# Editing a minibinder against a SET domain protein

The target is a SET domain-containing protein, possibly one domain of a longer chain. Its site combines a helix, largely hydrophobic strands and loops bearing acidic side chains.

Target sequence: MILPRYRIAASGIGGAGKGLFLEEDVDAGRIVTAPDAIDRTWSLAEMLGSPELKSQLHASARWFEDRYTLSPDWPDECYINHSFDPTGLWHLGFVFALRDLPAGTEITVDYRHLLPPGQEEDFIDAATGGKIVGLPWAESLASSTRALASLLASTHAH

The 65-residue binder faces this site with four strands and a C-terminal loop.

Starting sequence: MTIIKTLYIYFDKYKIKFVLEKDDDNDDDTVTKIRIFFYRDDDDGGLVPFGEREYNVTIPIADLQ

Computed backbone of the complex, before any changes:
Amino acid sequence: MILPRYRIAASGIGGAGKGLFLEEDVDAGRIVTAPDAIDRTWSLAEMLGSPELKSQLHASARWFEDRYTLSPDWPDECYINHSFDPTGLWHLGFVFALRDLPAGTEITVDYRHLLPPGQEEDFIDAATGGKIVGLPWAESLASSTRALASLLASTHAH
Amino acid sequence: MTIIKTLYIYFDKYKIKFVLEKDDDNDDDTVTKIRIFFYRDDDDGGLVPFGEREYNVTIPIADLQ
Repeated sequence: MILPRYRIAASGIGGAGKGLFLEEDVDAGRIVTAPDAIDRTWSLAEMLGSPELKSQLHASARWFEDRYTLSPDWPDECYINHSFDPTGLWHLGFVFALRDLPAGTEITVDYRHLLPPGQEEDFIDAATGGKIVGLPWAESLASSTRALASLLASTHAH
Repeated sequence: MTIIKTLYIYFDKYKIKFVLEKDDDNDDDTVTKIRIFFYRDDDDGGLVPFGEREYNVTIPIADLQ
């Protein structure tokens, strides 16, 4: 679910198509997106082994490890584009505002946290030209947890 | 194990608690474990646990403040 007001529009990132944009200001550390129905998750193997779940794979979102959630409709969260200098921190299916984000900001995340370990995207990081390769689970979790702890400590200090 | 930091995420009917712990037997000033506890609201206003996870990690305590 996307918590602030938002719109889908042409991305500011070349070649990225559409992106997700804020329609209100969001303070650093606030939740931008949260996973739906996290009390019910499936592995990829479970989804492929069920005709009903398999028909919904296009609406799946990876929560963490091999656990996935399903949305009943095409989720607008899928329009969130990649950046190595992201506006949002991805952590366990959440996206947190990494800084104070004014209305009109495009929400981006670092896809290295979303991809399965060692999986490479078909595209490169637009700003750096770097390959986008999924991090090992332990490394992804450690770095995103450290970033979240620092982010929440900074917002408390204000 | 000693608790170094606890983080909370609240949204909708969910509460998620992260407990970052160090191993007391190590000289390293590092968090070595993250424990995650999942709760949801029940219809009677209580919190119902519905899962937990734990992961081995290596996070310098200095990086957490």

All structures and binding changes here are computed predictions, not measurements. Each candidate is built on and compared with the template, the best design so far. Edited residues are always the binder's, and the residues they touch are the target's.

## The helix face and the acidic loops

The first candidate carries L7I and I36L. Leu7, on strand 1, rests against the target's Ala149, and Ile36, on strand 3, grazes Leu92. Checked in silico, the pair looks like a wash, so the template stays. Ile7 only brushes Ala149 and Leu152, while Leu36 sits more firmly on Leu92. Both swaps preserve size and hydrophobicity, which probably explains the tolerance.

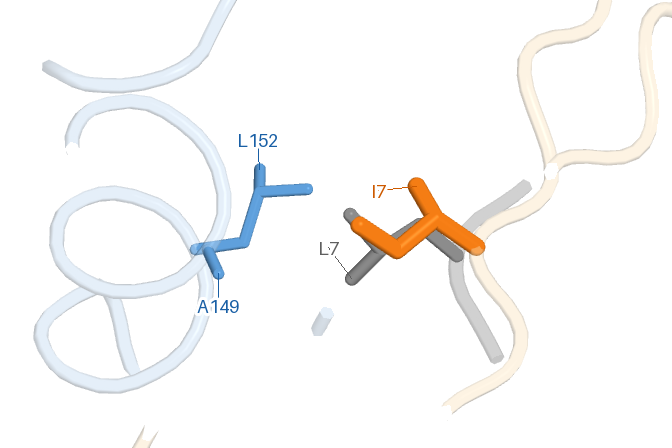
L7I near the target's Ala149 and Leu152, with the old side chain gray, the new one orange and target residues blue. In every panel, a dashed line is a polar contact in that particular model; a bond that most other predictions lack is treated as absent in the text.

Next come R40K and G51M. Arg40, on strand 3, hardly reaches Asp39, and Gly51, on strand 4, has no lasting contact. The prediction is that they help binding, and both enter the template. Lys40 forms a salt bridge with Asp39, and Met51 lies against Trp63 and Phe64. Either the charge pair or the new cover for those aromatic rings could be responsible.

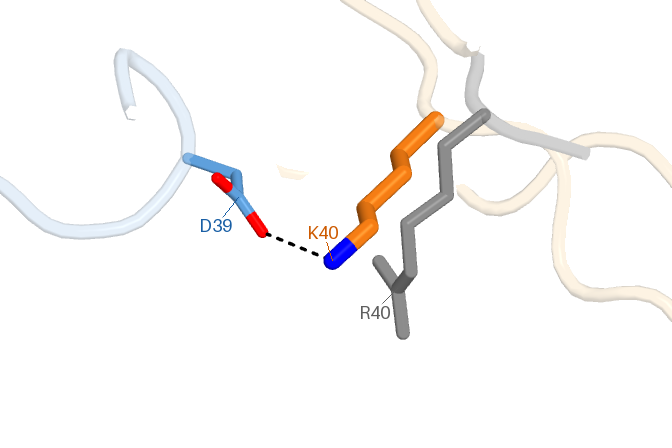
R40K beside the target's Asp39.

K5M and R53V replace Lys5, which touches Ala149 from strand 1, and Arg53 on strand 4, which touches Phe64 and pairs with Glu65 near the like-charged Arg67. The model says they weaken the interface. Met5 and Val53 keep the contacts with Ala149 and Phe64, but the salt bridge disappears, a possible cost.

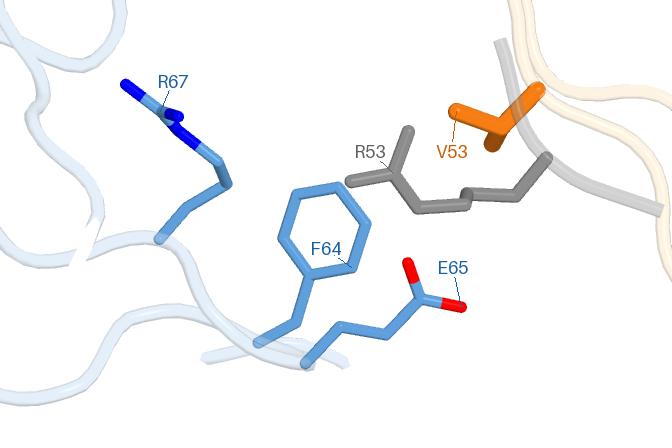
R53V with the target's Phe64, Glu65 and Arg67.

K5Y and R53K revisit those same positions facing Ala149 and Glu65. Swapping them in is expected to leave a weaker binder. Tyr5 still touches Ala149 and Lys53 keeps the salt bridge, so charge at 53 cannot explain both results. Both candidates give up Lys5 and the contact between binder Ile9 and target Leu148, either of which may matter.

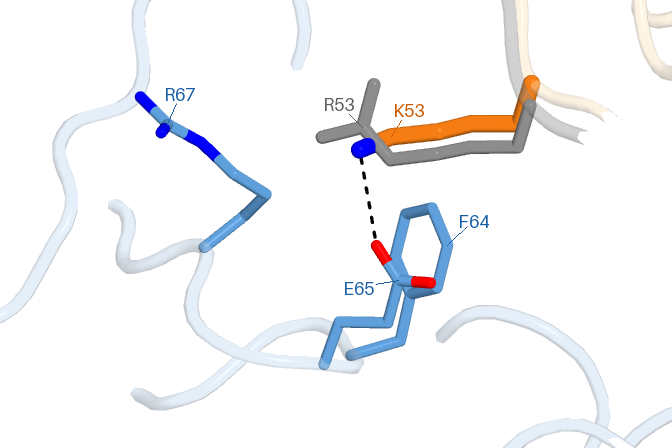
R53K with the target's Phe64, Glu65 and Arg67.

## The binder's sheet and C-terminal loop

F50L and L64A shrink Phe50, which lies on Ile38 and Asp39 from strand 4, and Leu64, which meets Arg146 from the terminal loop. In silico, this looks like a downgrade. No reliable pose emerges, so lost hydrophobic surface is only a guess at the cause.

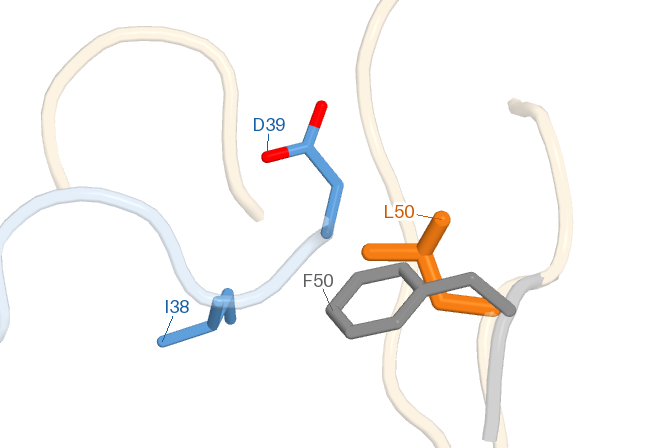
F50L by the target's Ile38 and Asp39.

L7F and L20V alter two contacts with the helix, Leu7 on Ala149 and strand 2's Leu20 on Thr145. The pair seems to hurt predicted binding. Phe7 shifts to Thr145 and Leu148, Val20 falls out of contact, and binder Ile9 loses Leu148. The ring may displace its neighbour, or valine may be too short.

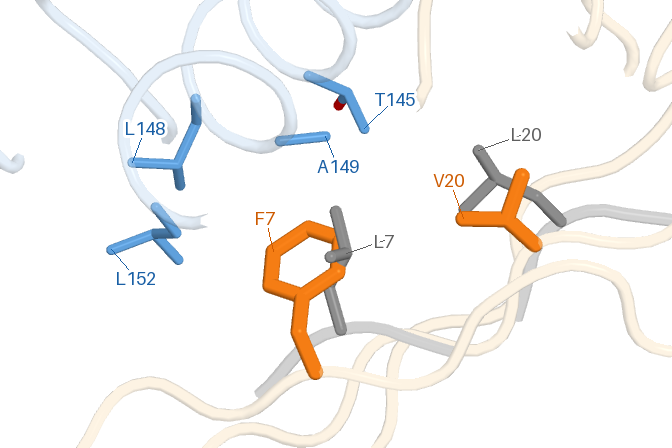
L7F and L20V along the target's Thr145, Leu148, Ala149 and Leu152.

The next candidate combines I9V and Y14F. Ile9, on strand 1, nestles against Phe94, Phe96 and Leu148; Tyr14, on strand 2, covers Ile38 and hydrogen-bonds to Asp39. According to the model, the interface weakens. The edits remove a methylene group and a hydroxyl, but the pose is too uncertain to show which matters.

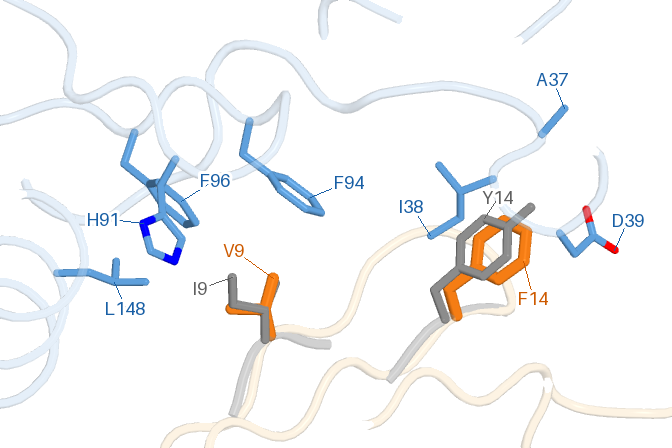
I9V and Y14F with target residues including Ile38, Asp39, Phe94, Phe96 and Leu148.

V57M and D63Y both fall in the terminal loop, where Val57 touches Ala142 and Asp63 forms a salt bridge with Arg146. The expected result is a far weaker binder, with no dependable placement. Tyrosine cannot supply the negative charge, and methionine may crowd the helix.

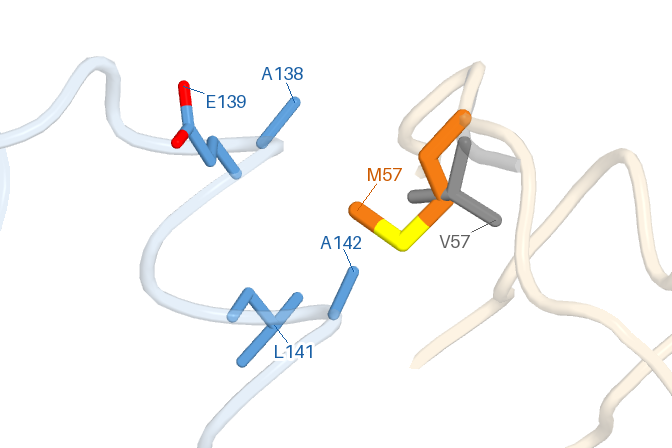
V57M, overlaid on the template's pose, near the target's Ala138, Glu139, Leu141 and Ala142.

## The hydrophobic surface and its rim

F11H is paired with I36L. Phe11, on strand 1, touches Met1, Leu3, Ile31, Ala34 and Phe94, while Ile36 now meets Leu92 and Leu141. The computed result looks like an upgrade, and both edits join the template. His11 keeps those partners except Met1, Leu36 keeps both of its own, and binder Ile16 gains Leu92. A smaller, more polar ring may suit this rim, though histidine is not tested alone.

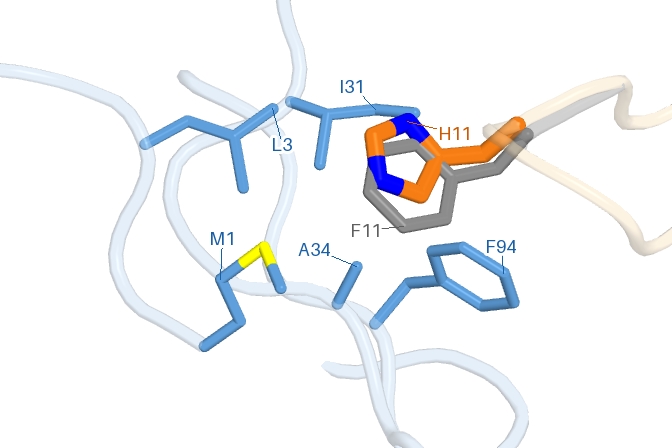
F11H among the target's Met1, Leu3, Ile31, Ala34 and Phe94.

L7A and Y10F both lie on strand 1, where Leu7 touches Ala149 and Tyr10 has no regular partner. They are predicted to hurt binding badly. Ala7 loses contact, Phe10 just grazes Ile31, and binder residues Ile9, His11 and Leu20 each lose a partner. With isoleucine tolerated and phenylalanine disfavored in earlier pairs, position 7 seems to suit a medium aliphatic side chain.

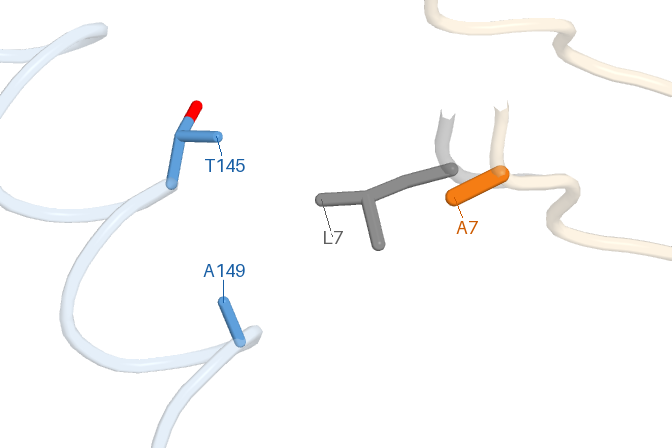
L7A facing the target's Thr145 and Ala149.

F38E and D63S replace strand 3's Phe38, set against Trp63, Phe64 and Leu92, and Asp63, the partner of Arg146. The model reports a much weaker interface and cannot settle on a pose. Burying a carboxylate among hydrophobic residues is probably costly, and the loop again gives up its charge pair.

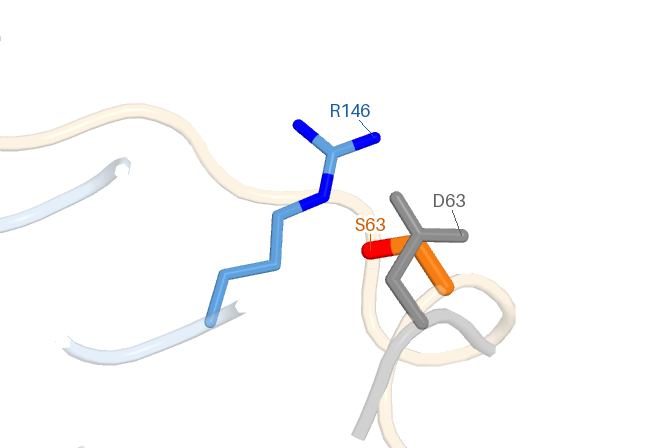
D63S, overlaid on the template's pose, beside the target's Arg146.

## Around the target's Asp39 and Phe94

Y14L and F50Y change two rings lying on Ile38 and Asp39; Tyr14 also hydrogen-bonds to Asp39 and the backbone of Ala37 and Ile38. Swapping them in should leave a far weaker binder, by prediction. Leu14 touches Ile38 and Phe94 without those bonds, Tyr50 only skims Ile38 and Trp63, and Lys40 loses its salt bridge. The combined loss around Asp39 is a plausible cause.

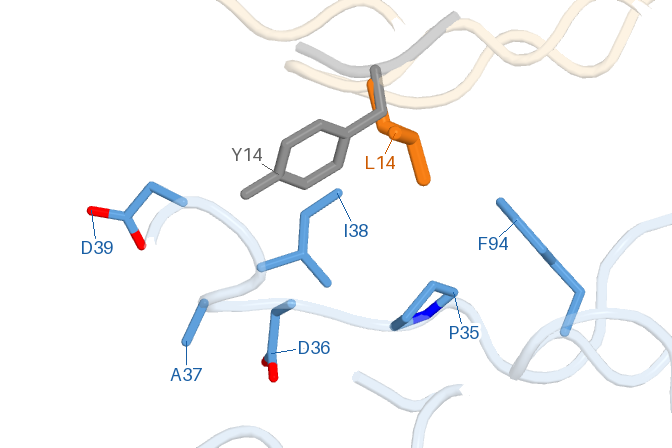
Y14L by the target's loop from Pro35 to Asp39, and Phe94.

I9M and L64W replace Ile9, against Phe94, Phe96 and Leu148, and Leu64, now just brushing Arg146 and Ala149. Checked computationally, this looks like a large downgrade, with no trustworthy pose. Position 9 may need isoleucine's particular shape, since valine also fared poorly, but both candidates carry another edit.

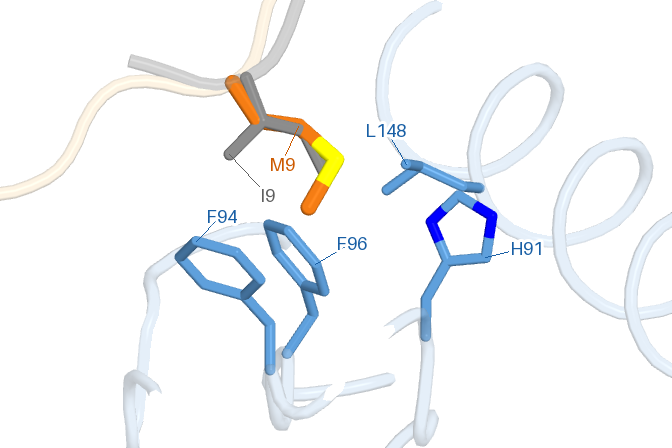
I9M among the target's His91, Phe94, Phe96 and Leu148.

Y14L returns with K40L, replacing both the hydrogen-bond donor and the salt-bridge partner of Asp39. The pair appears to hurt modelled binding. Leu14 again meets Ile38 and Phe94, Leu40 touches Asp39, and binder Phe50 moves from that loop to Trp63. Leucine beside an acid that has lost both polar partners is likely a poor match.

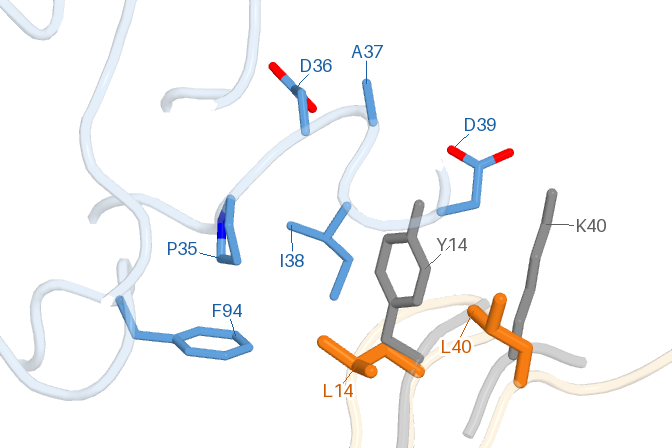
Y14L and K40L around the target's Pro35 to Asp39, and Phe94.

K13E and Y14F alter Lys13, a loop residue without a steady contact, and its neighbour Tyr14, bonded to the Asp39 loop. The model says the interface weakens sharply. Phe14 still covers Ile38 and Asp39 but makes no hydrogen bonds, and Glu13 sits near Asp39. Repulsion between the acids may compound the missing hydroxyl.

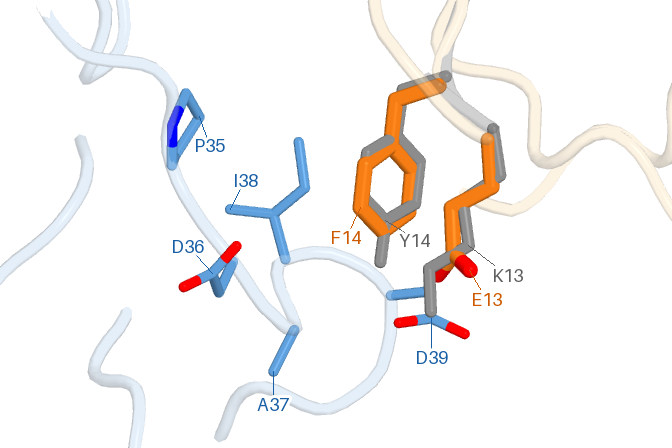
Y14F and K13E beside the target's loop from Pro35 to Asp39.

## The sheet opposite the target's Leu92

K15L and F18T both sit on strand 2. Lys15 has no stable contact, while Phe18 presses on His91 and Leu92. Swapping them in is expected to give a far stronger binder, and both pass into the template. Leu15 also stays clear of the target, Thr18 merely grazes Thr145, and binder Phe38 loses Leu92. The contacts do not explain the gain; relief of crowding or a steadier strand is possible.

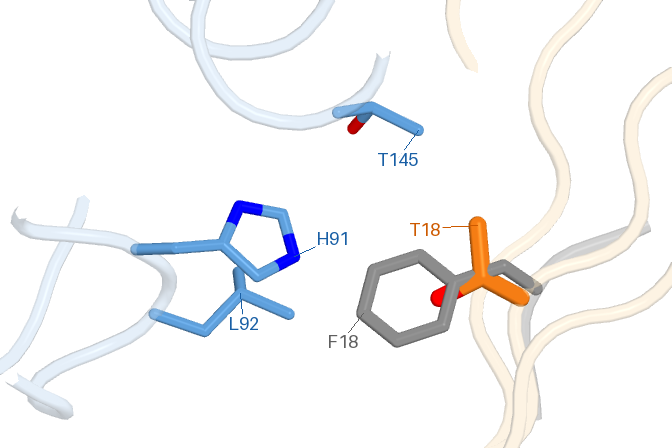
F18T near the target's His91, Leu92 and Thr145.

Y14V and F38M replace Tyr14, on Ile38 and hydrogen-bonded to Asp39, and Phe38, on Trp63 and Phe64. In silico this looks like a wash, and the template stays. Val14 keeps only Ile38, while Met38 touches Trp63 and Leu92. The hydrogen bond is thus apparently dispensable in this setting, and methionine may preserve the hydrophobic cover that glutamate could not.

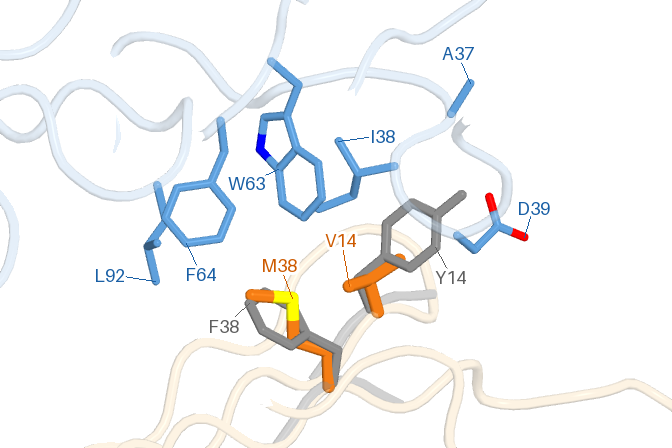
Y14V and F38M with the target's Ala37, Ile38, Asp39, Trp63, Phe64 and Leu92.

## What the target wants

The best design carries F11H, K15L, F18T, I36L, R40K and G51M. Its predicted binding is far better than the starting design's, and its interface is modelled with confidence.

Final sequence: MTIIKTLYIYHDKYLIKTVLEKDDDNDDDTVTKIRLFFYKDDDDGGLVPFMEREYNVTIPIADLQ

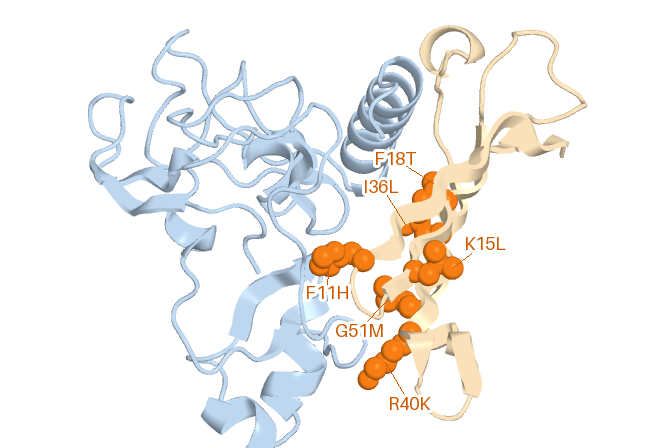
The final complex, with the target pale blue, the binder pale orange and side chains that differ from the start as orange spheres.

The predictions favor a hydrophobic binder face of well-matched side chains, although paired edits leave individual credit uncertain. Leucine or isoleucine at 7 and Leu20 meet the target's helix, Ile9 fits against Phe94, Phe96 and Leu148, and Leu36 covers Leu92 and Leu141. Met51 and phenylalanine or methionine at 38 lie on Trp63, and Phe50 on Ile38. The best design also has histidine at 11, leucine at 15 and a small threonine at 18.

Around that face, the predictions favor complementary charges: binder Lys40 with target Asp39, Arg53 with Glu65, and Asp63 with Arg146. Lys5 is worth keeping. Tyr14 is the safer choice beside Asp39, though valine is tolerated alongside Met38.

They disfavor candidates that put an acid at binder position 13 or 38, remove the charge at 63, markedly resize 7 or 64, or replace Ile9 or Phe50.